Biochemist: What are the two sequences?

Structural biologist: The target is a DUF2845 domain-containing protein from Strongyloididae, possibly just one domain of it: MKMYIILFILSLFVITTKGRARAGEDMFITCKIKCEGITNSNNGINLICVRKSFKGSSCRTQKKYGCGFGEHILKNYDGTIVSAAKTKGCYTDRDKRILSEQNVSEIKMNSFGTLKLDTGKRFMIINGGRCNEEYCNK

The starting design is a 94-residue minibinder: QGISSAIAVYLLLNSLDSTLSLEKLEEVYEELKKISNSGLSPLEKRDKIYEYLRENGVDVKALERAYDDDEAEAVVLVILLSIQQVINEKKAQQ

Backbone model:
Amino acid sequence: MKMYIILFILSLFVITTKGRARAGEDMFITCKIKCEGITNSNNGINLICVRKSFKGSSCRTQKKYGCGFGEHILKNYDGTIVSAAKTKGCYTDRDKRILSEQNVSEIKMNSFGTLKLDTGKRFMIINGGRCNEEYCNK
Amino acid sequence: QGISSAIAVYLLLNSLDSTLSLEKLEEVYEELKKISNSGLSPLEKRDKIYEYLRENGVDVKALERAYDDDEAEAVVLVILLSIQQVINEKKAQQ
């Protein structure tokens, strides 16, 4: 391939990547995906970690939603841990909606907090955070 | 997605425990295993299982909101394991 054609192609690549970065208000970021079961019941399967989206290593979400990370602990009232996991992933509108439906405050961007659900025969503790930079939850 | 998974499992376990007796849970579990082992597609299995659970008074709304259609195999597994968990808990109380 002629040298000037290679340099021209590289310059087009640079222009294209700069244009993508210019859409910063709707900019997408990449987040780490990981689900690490702290307890494994039911034949070594963690109930929280069973889903297709935890099979990848990374995900993309809008910067306004950000990356999520945290610890999720499901306990019976007698103190027995039913399921517990550490997770990393994308924060999504789905997470926002399900928290709202449970009348639980959303975790603020660039913050860490504890959420508790105690409406049944068990309670759930979520120690989690959000951040809005590339791979900030690594 | 970690938050939505955790809350969906939490709500499912509570609904199963509060709605169904041990005897009914065992009946439901056997029927859902039949559906799971059928020749249906993963999506058809999930939808039949959701319908059967609703007919028995179990709330599956959080699962529907937490899991996409391409996660139908995962949803079926979560449901079966959750029922088994509640069965084991109720047996331990006897």

All the structures and changes in binding we discuss are predictions, not measurements.

Biochemist: Where does the binder sit?

Structural biologist: Its helix 1 lies against a hydrophobic surface that includes target L74, I98, L117, M124 and I126, and its helix 5 covers target L47 and V50. Around them are the target's basic R51, R94 and R122.

Biochemist: With L13N and E71W, is the binder predicted to become less sticky?

Structural biologist: Yes, less sticky. In helix 1, N13 keeps leucine's contact with target R122 but loses target L74. In the loop before helix 5, W71 gives up a salt bridge to target R51 and only grazes target K55. Either loss could matter.

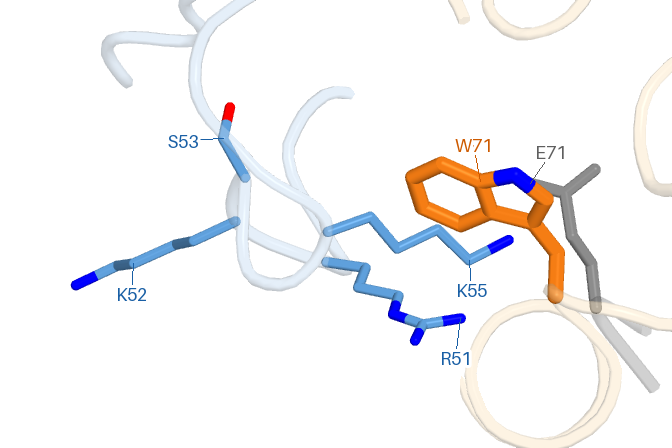
E71W beside target R51, K52 and K55, with the old side chain gray, the new one orange and target residues blue. Throughout, dashed lines are the polar contacts of just the one model drawn; only those that persist from model to model count as bonds in the text.

Biochemist: Do L11Y and E89D improve predicted binding?

Structural biologist: No, they're roughly neutral. Y11 adds a hydrogen bond to target Q102, which leucine already touches. In helix 5, the shorter D89 still reaches target N76 and R122. The starting design remains the running best.

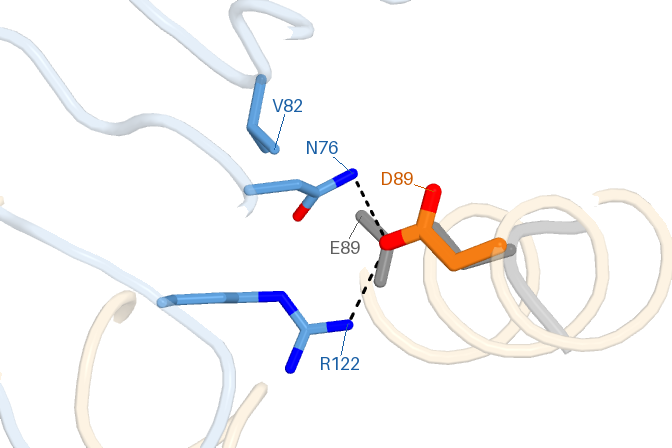
E89D with target N76, V82 and R122.

Biochemist: Claim: the Q1Y, D17E mutant and the running best should bind about equally. True or false?

Structural biologist: True in the model. At the N-terminus, Y1 trades contacts with target S53 and F54 for packing against target F69, H72 and Y91. In helix 1, E17 loses the salt bridge to target R122 and rests against target K121. Gains and losses may cancel, and neither mutation is kept.

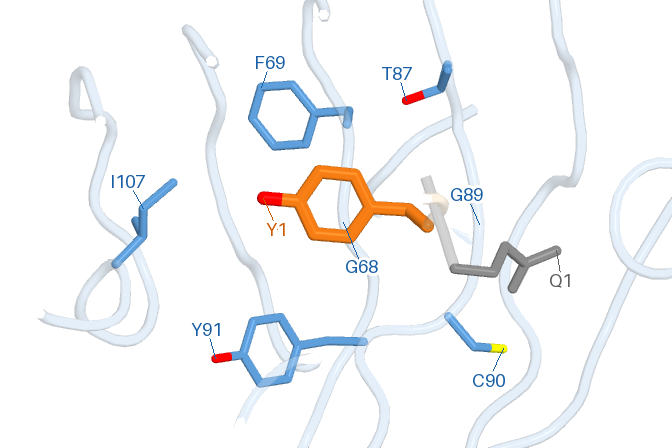
Q1Y with target F69, C90 and Y91.

Biochemist: What consequence do R65H and A66W have?

Structural biologist: Predicted binding is essentially unchanged. At the end of helix 4, H65 loses arginine's salt bridge to target E101, but also its closeness to the like-charged target R97. W66 adds packing on target R94, R97 and I98. Neither carries forward.

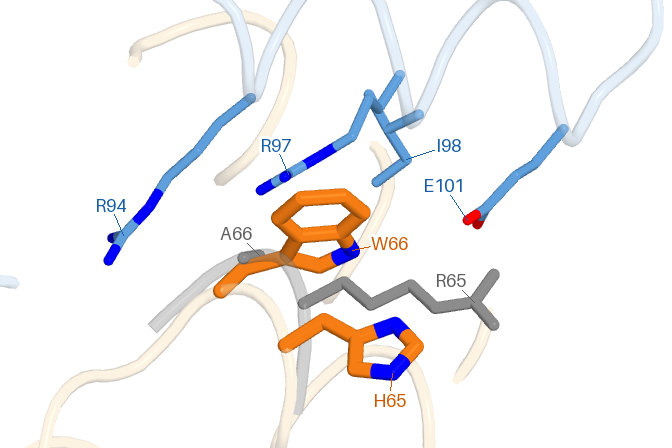
R65H and A66W with target R94, R97, I98 and E101.

Biochemist: Would N14E, S18D and L81W make it less sticky?

Structural biologist: Yes, it's predicted to be less sticky. In helix 1, E14 and D18 form salt bridges with target R122 and K121, respectively. In helix 5, W81 keeps leucine's partners, including target I45 and L47, and adds target N43. These apparent gains don't explain the decline.

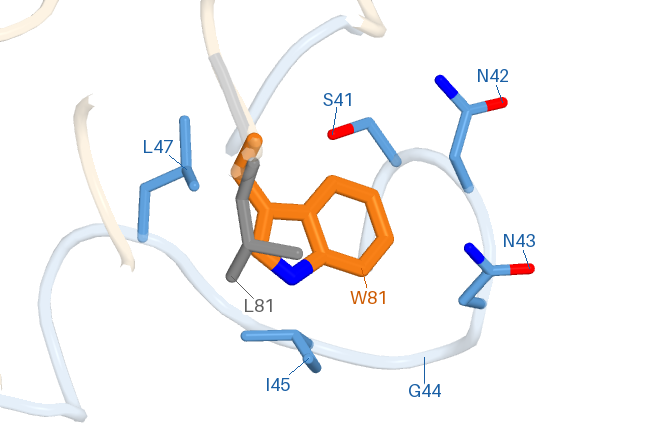
L81W with target N42, N43, I45 and L47.

Biochemist: Are S4W and N14E expected to improve binding?

Structural biologist: No, it's about even, so both are dropped. W4 exchanges serine's hydrogen bond to target R51 for packing on target Y91, L99 and I126, while E14 again pairs with target R122. Binder Q1 loses backbone hydrogen bonds, possibly offsetting the gains.

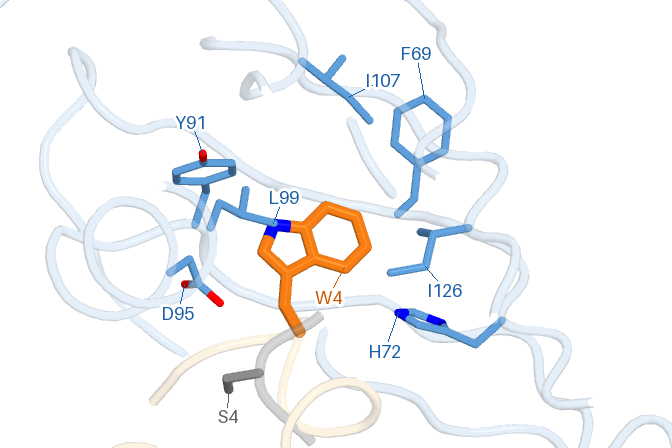
S4W with target H72, Y91, L99 and I126.

Biochemist: Claim: the R65I, E71T mutant binds about as well as the running best. True?

Structural biologist: False; it's predicted to bind better and becomes the running best. I65 packs against target R94, R97 and I98, while binder K61 takes over the salt bridge to target E101. T71 has no lasting contact, so I suspect position 65 helps, though neither mutation appears alone.

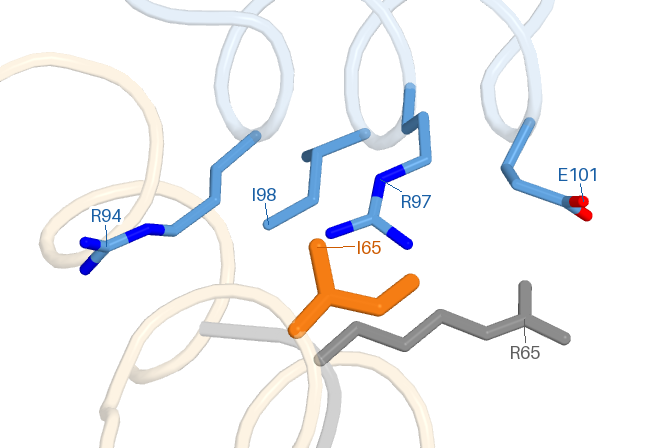
R65I with target R94, R97, I98 and E101.

Biochemist: What do A6I and I7F do to binding?

Structural biologist: It weakens in the model. Both helix 1 residues keep their partners, with I6 adding target I48 and F7 adding target M124. But binder I3 loses target I126, so the extra bulk may disturb how the helix sits.

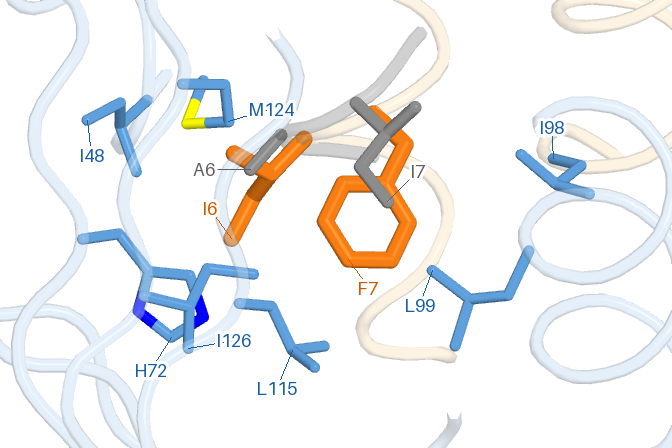
A6I and I7F with target I48, H72, M124 and I126.

Biochemist: With N14E, T71E and Q85W, does it become less sticky?

Structural biologist: No, stickier by prediction, and all three enter the running best. Where asparagine offers a hydrogen bond, E14 makes a salt bridge with target R122 and hydrogen bonds to the backbone of target K121 and R122. The restored E71 pairs with target R51, K55 and R94. In helix 5, W85 keeps target V82 and trades target L47 for S41. Acids plausibly suit these basic patches, but earlier N14E mutants show no gain, so the credit stays with the combination.

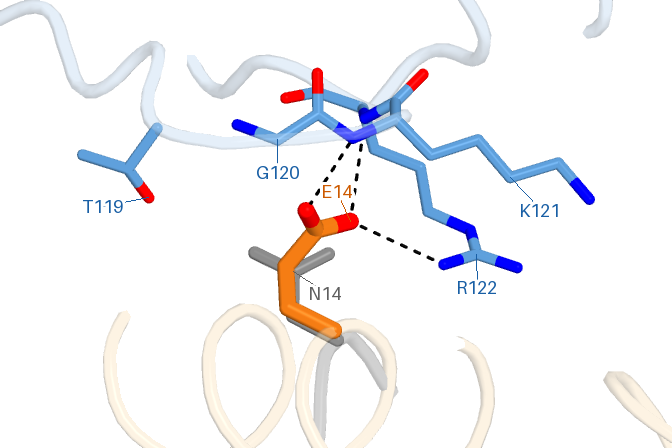
N14E with target T119, G120, K121 and R122.

Biochemist: Do I3F, Y10F and L81A improve binding?

Structural biologist: No, they make predicted binding worse. In helix 1, F3 shifts from target L99 toward H72 and I107, and F10 still packs but lacks tyrosine's hydrogen bonds to target T119 and R122. A81 scarcely reaches target I45 and L47. Lost polar anchoring and lost packing could both contribute.

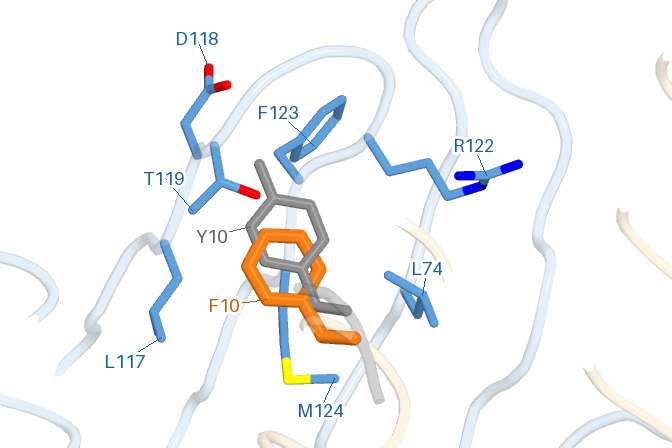
Y10F with target L74, L117, T119, R122 and M124.

Biochemist: Claim: the D17W, E71Y mutant matches the running best. True or false?

Structural biologist: False; it's predicted to bind far worse, and no reliable binding pose emerges. Aromatics replace acids that pair with target K121 and R122 at one end and target R51, K55 and R94 at the other. Losing both may be too much, but the new contacts can't be judged.

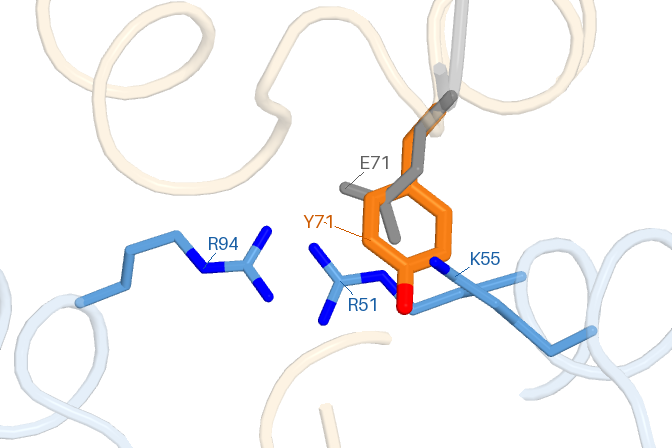
E71Y laid onto the running best's pose, with target R51, K55 and R94.

Biochemist: What follows from L11F, E73Y and Q84R?

Structural biologist: Much weaker predicted binding, with the binder repositioned. F11 touches target Q102 as leucine does. In helix 5, Y73 loses glutamate's contact with target F54, and R84 has no steady partner where glutamine brushes target N42 and N43. Those small changes hardly explain so large a drop.

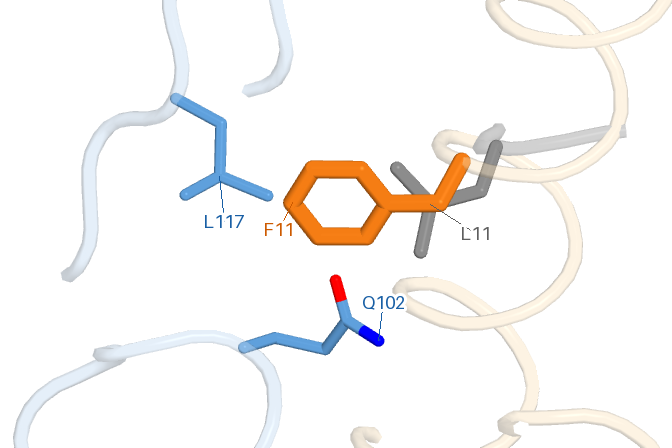
L11F with target Q102 and L117.

Biochemist: Do D68L and E89D leave it less sticky?

Structural biologist: Yes, in the prediction. In the loop after helix 4, L68 touches target R94 but cannot form aspartate's salt bridge. D89 keeps target R122 but this time loses target N76. The earlier E89D mutant is neutral, which casts some suspicion on D68L.

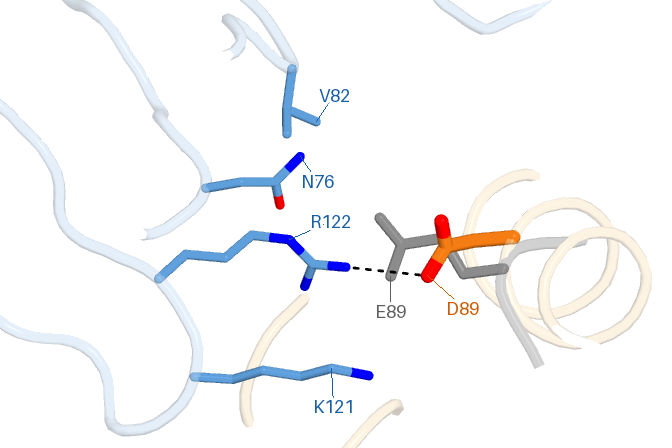
E89D with target N76, K121 and R122.

Biochemist: Should I3M and E14R improve binding?

Structural biologist: No, the model has it worsening. M3 keeps target Y91 but leaves target L99 and I126. R14 loses glutamate's hold on target K121 and R122 and hydrogen-bonds to target Q102 instead, as might be expected of a positive side chain beside a basic loop.

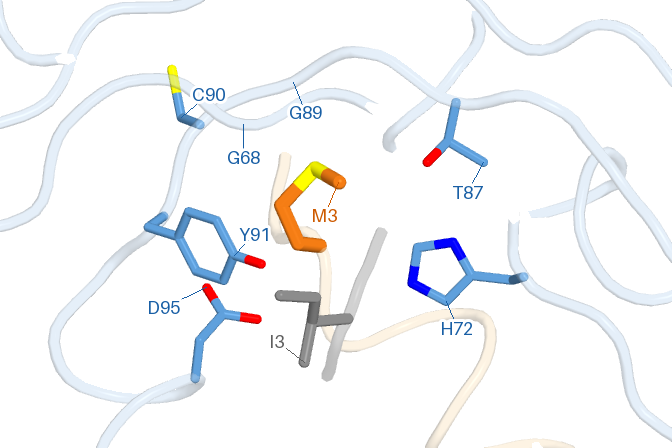
I3M with target G68, G89 and Y91.

Biochemist: Claim: the I65V, A66I, Q93R mutant binds about as well as the running best. True?

Structural biologist: False; its predicted binding is worse. V65 loses isoleucine's packing on target R97 and I98, although I66 picks up the latter. Near the binder's C-terminus, R93 brings positive charge close to target K121 and R122, where glutamine only skims the lysine. Repulsion may contribute.

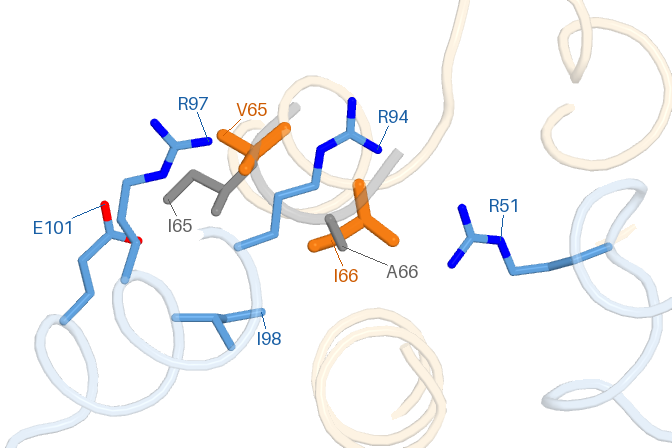
I65V and A66I with target R51, R94, R97 and I98.

Biochemist: What consequence do A6H and A66K have?

Structural biologist: Predicted binding becomes far weaker, and the pose moves. H6 hydrogen-bonds to target H72 and touches target I48, but loses alanine's contact with target M124. At position 66, the backbone hydrogen bond switches from target R51 to R94. Crowding at 6 and added positive charge at 66 are both possible causes.

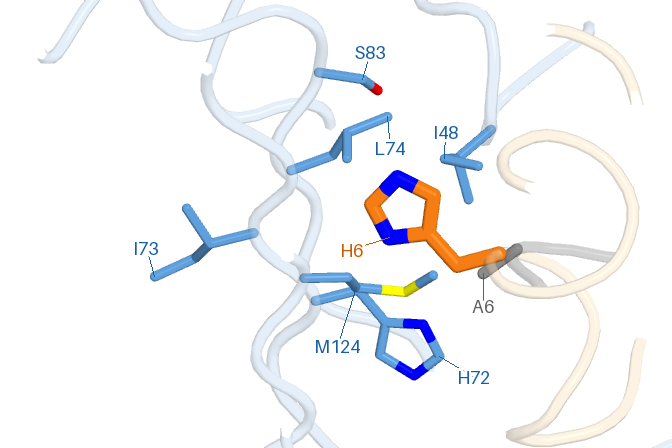
A6H with target I48, H72 and M124.

Biochemist: With G2S, I7Y and E14Q, is it less sticky?

Structural biologist: Yes, that's the prediction. S2 loses glycine's backbone hydrogen bond to target H72. Y7 keeps target I98 and L117 but loses L99 and I126. Q14 still hydrogen-bonds to target R122, without the salt bridge. Any of these might be responsible.

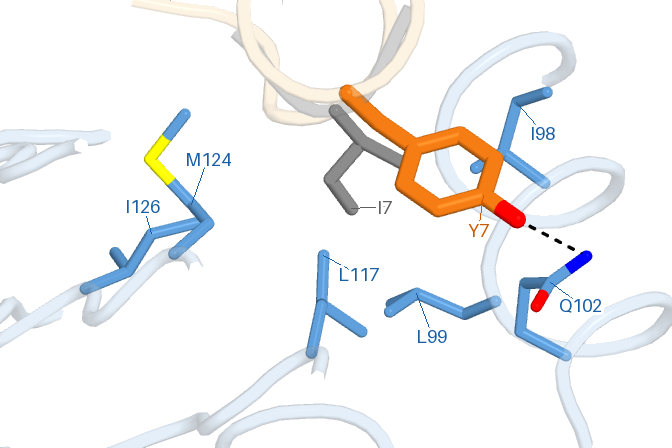
I7Y with target I98, L99, L117 and I126.

Biochemist: Do Y10K and I65D improve binding?

Structural biologist: Yes, predicted binding improves, making this the running best. Like tyrosine, K10 packs on target L74, L117, F123 and M124 and hydrogen-bonds to the backbone of target T119 and R122. Lysine's long carbon chain and polar tip seem able to do both jobs. D65 trades isoleucine's packing for a backbone hydrogen bond to target R94. An acid may suit the nearby arginines, though it sits close to the like-charged target E101. The contacts don't settle which mutation helps.

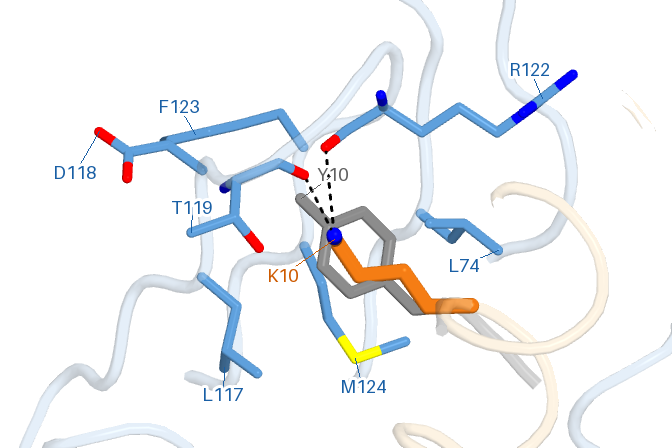
Y10K with target L74, L117, T119, R122 and M124.

Biochemist: Claim: the E73V, L81M mutant and the running best bind about equally. True or false?

Structural biologist: True, as modelled, so neither is kept. V73 packs on target F54 as glutamate does. M81 keeps target I45 and L47 and adds target N42 and V50, suggesting that methionine can stand in for leucine here.

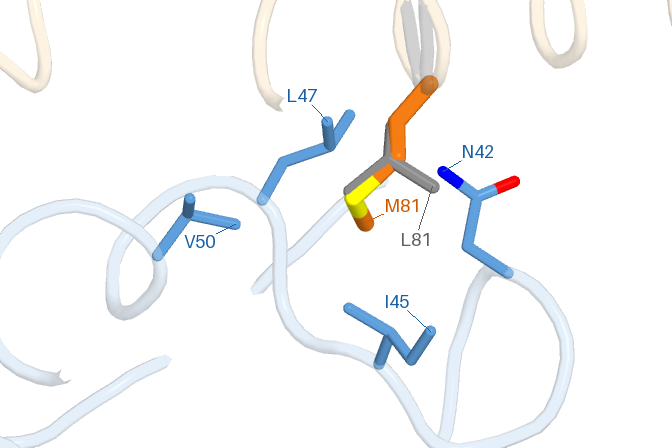
L81M with target N42, I45, L47 and V50.

Biochemist: Which design is best overall?

Structural biologist: The one carrying Y10K, N14E, R65D and Q85W, with E71 restored: QGISSAIAVKLLLESLDSTLSLEKLEEVYEELKKISNSGLSPLEKRDKIYEYLRENGVDVKALEDAYDDDEAEAVVLVILLSIQWVINEKKAQQ

It is predicted to bind far better than the start, with a confidently modelled interface.

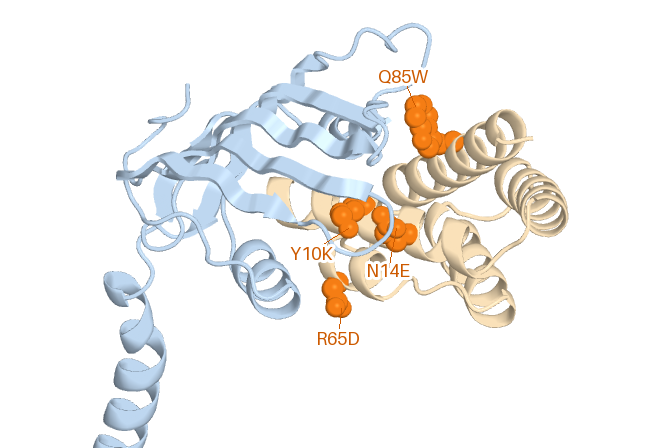
The final complex, with the target pale blue, the binder pale orange and side chains that differ from the start as orange spheres.

Biochemist: So what does this target want from a binder?

Structural biologist: The predictions favor a snug hydrophobic center flanked by acids, though every mutant combines changes, so individual preferences are inferences. Binder helix 1 carries much of the interface, with isoleucines at 3 and 7, a small alanine at 6, and a side chain at 10 that both packs and donates hydrogen bonds, such as lysine. On helix 5, position 81 suits a medium hydrophobic residue, leucine or methionine, against target I45 and L47.

Binder E14, D17 and E89 complement target K121 and R122, while binder D68 pairs with target R94, and binder E71 with target R51 and K55. The best design also has aspartate at 65 and tryptophan at 85, though neither has a clear individual role.

The predictions argue against extra bulk at binder positions 6 and 7, aromatics at 71, and alanine or tryptophan at 81. They also discourage new positive charge at 14, 66 or 93, near the target's basic patches.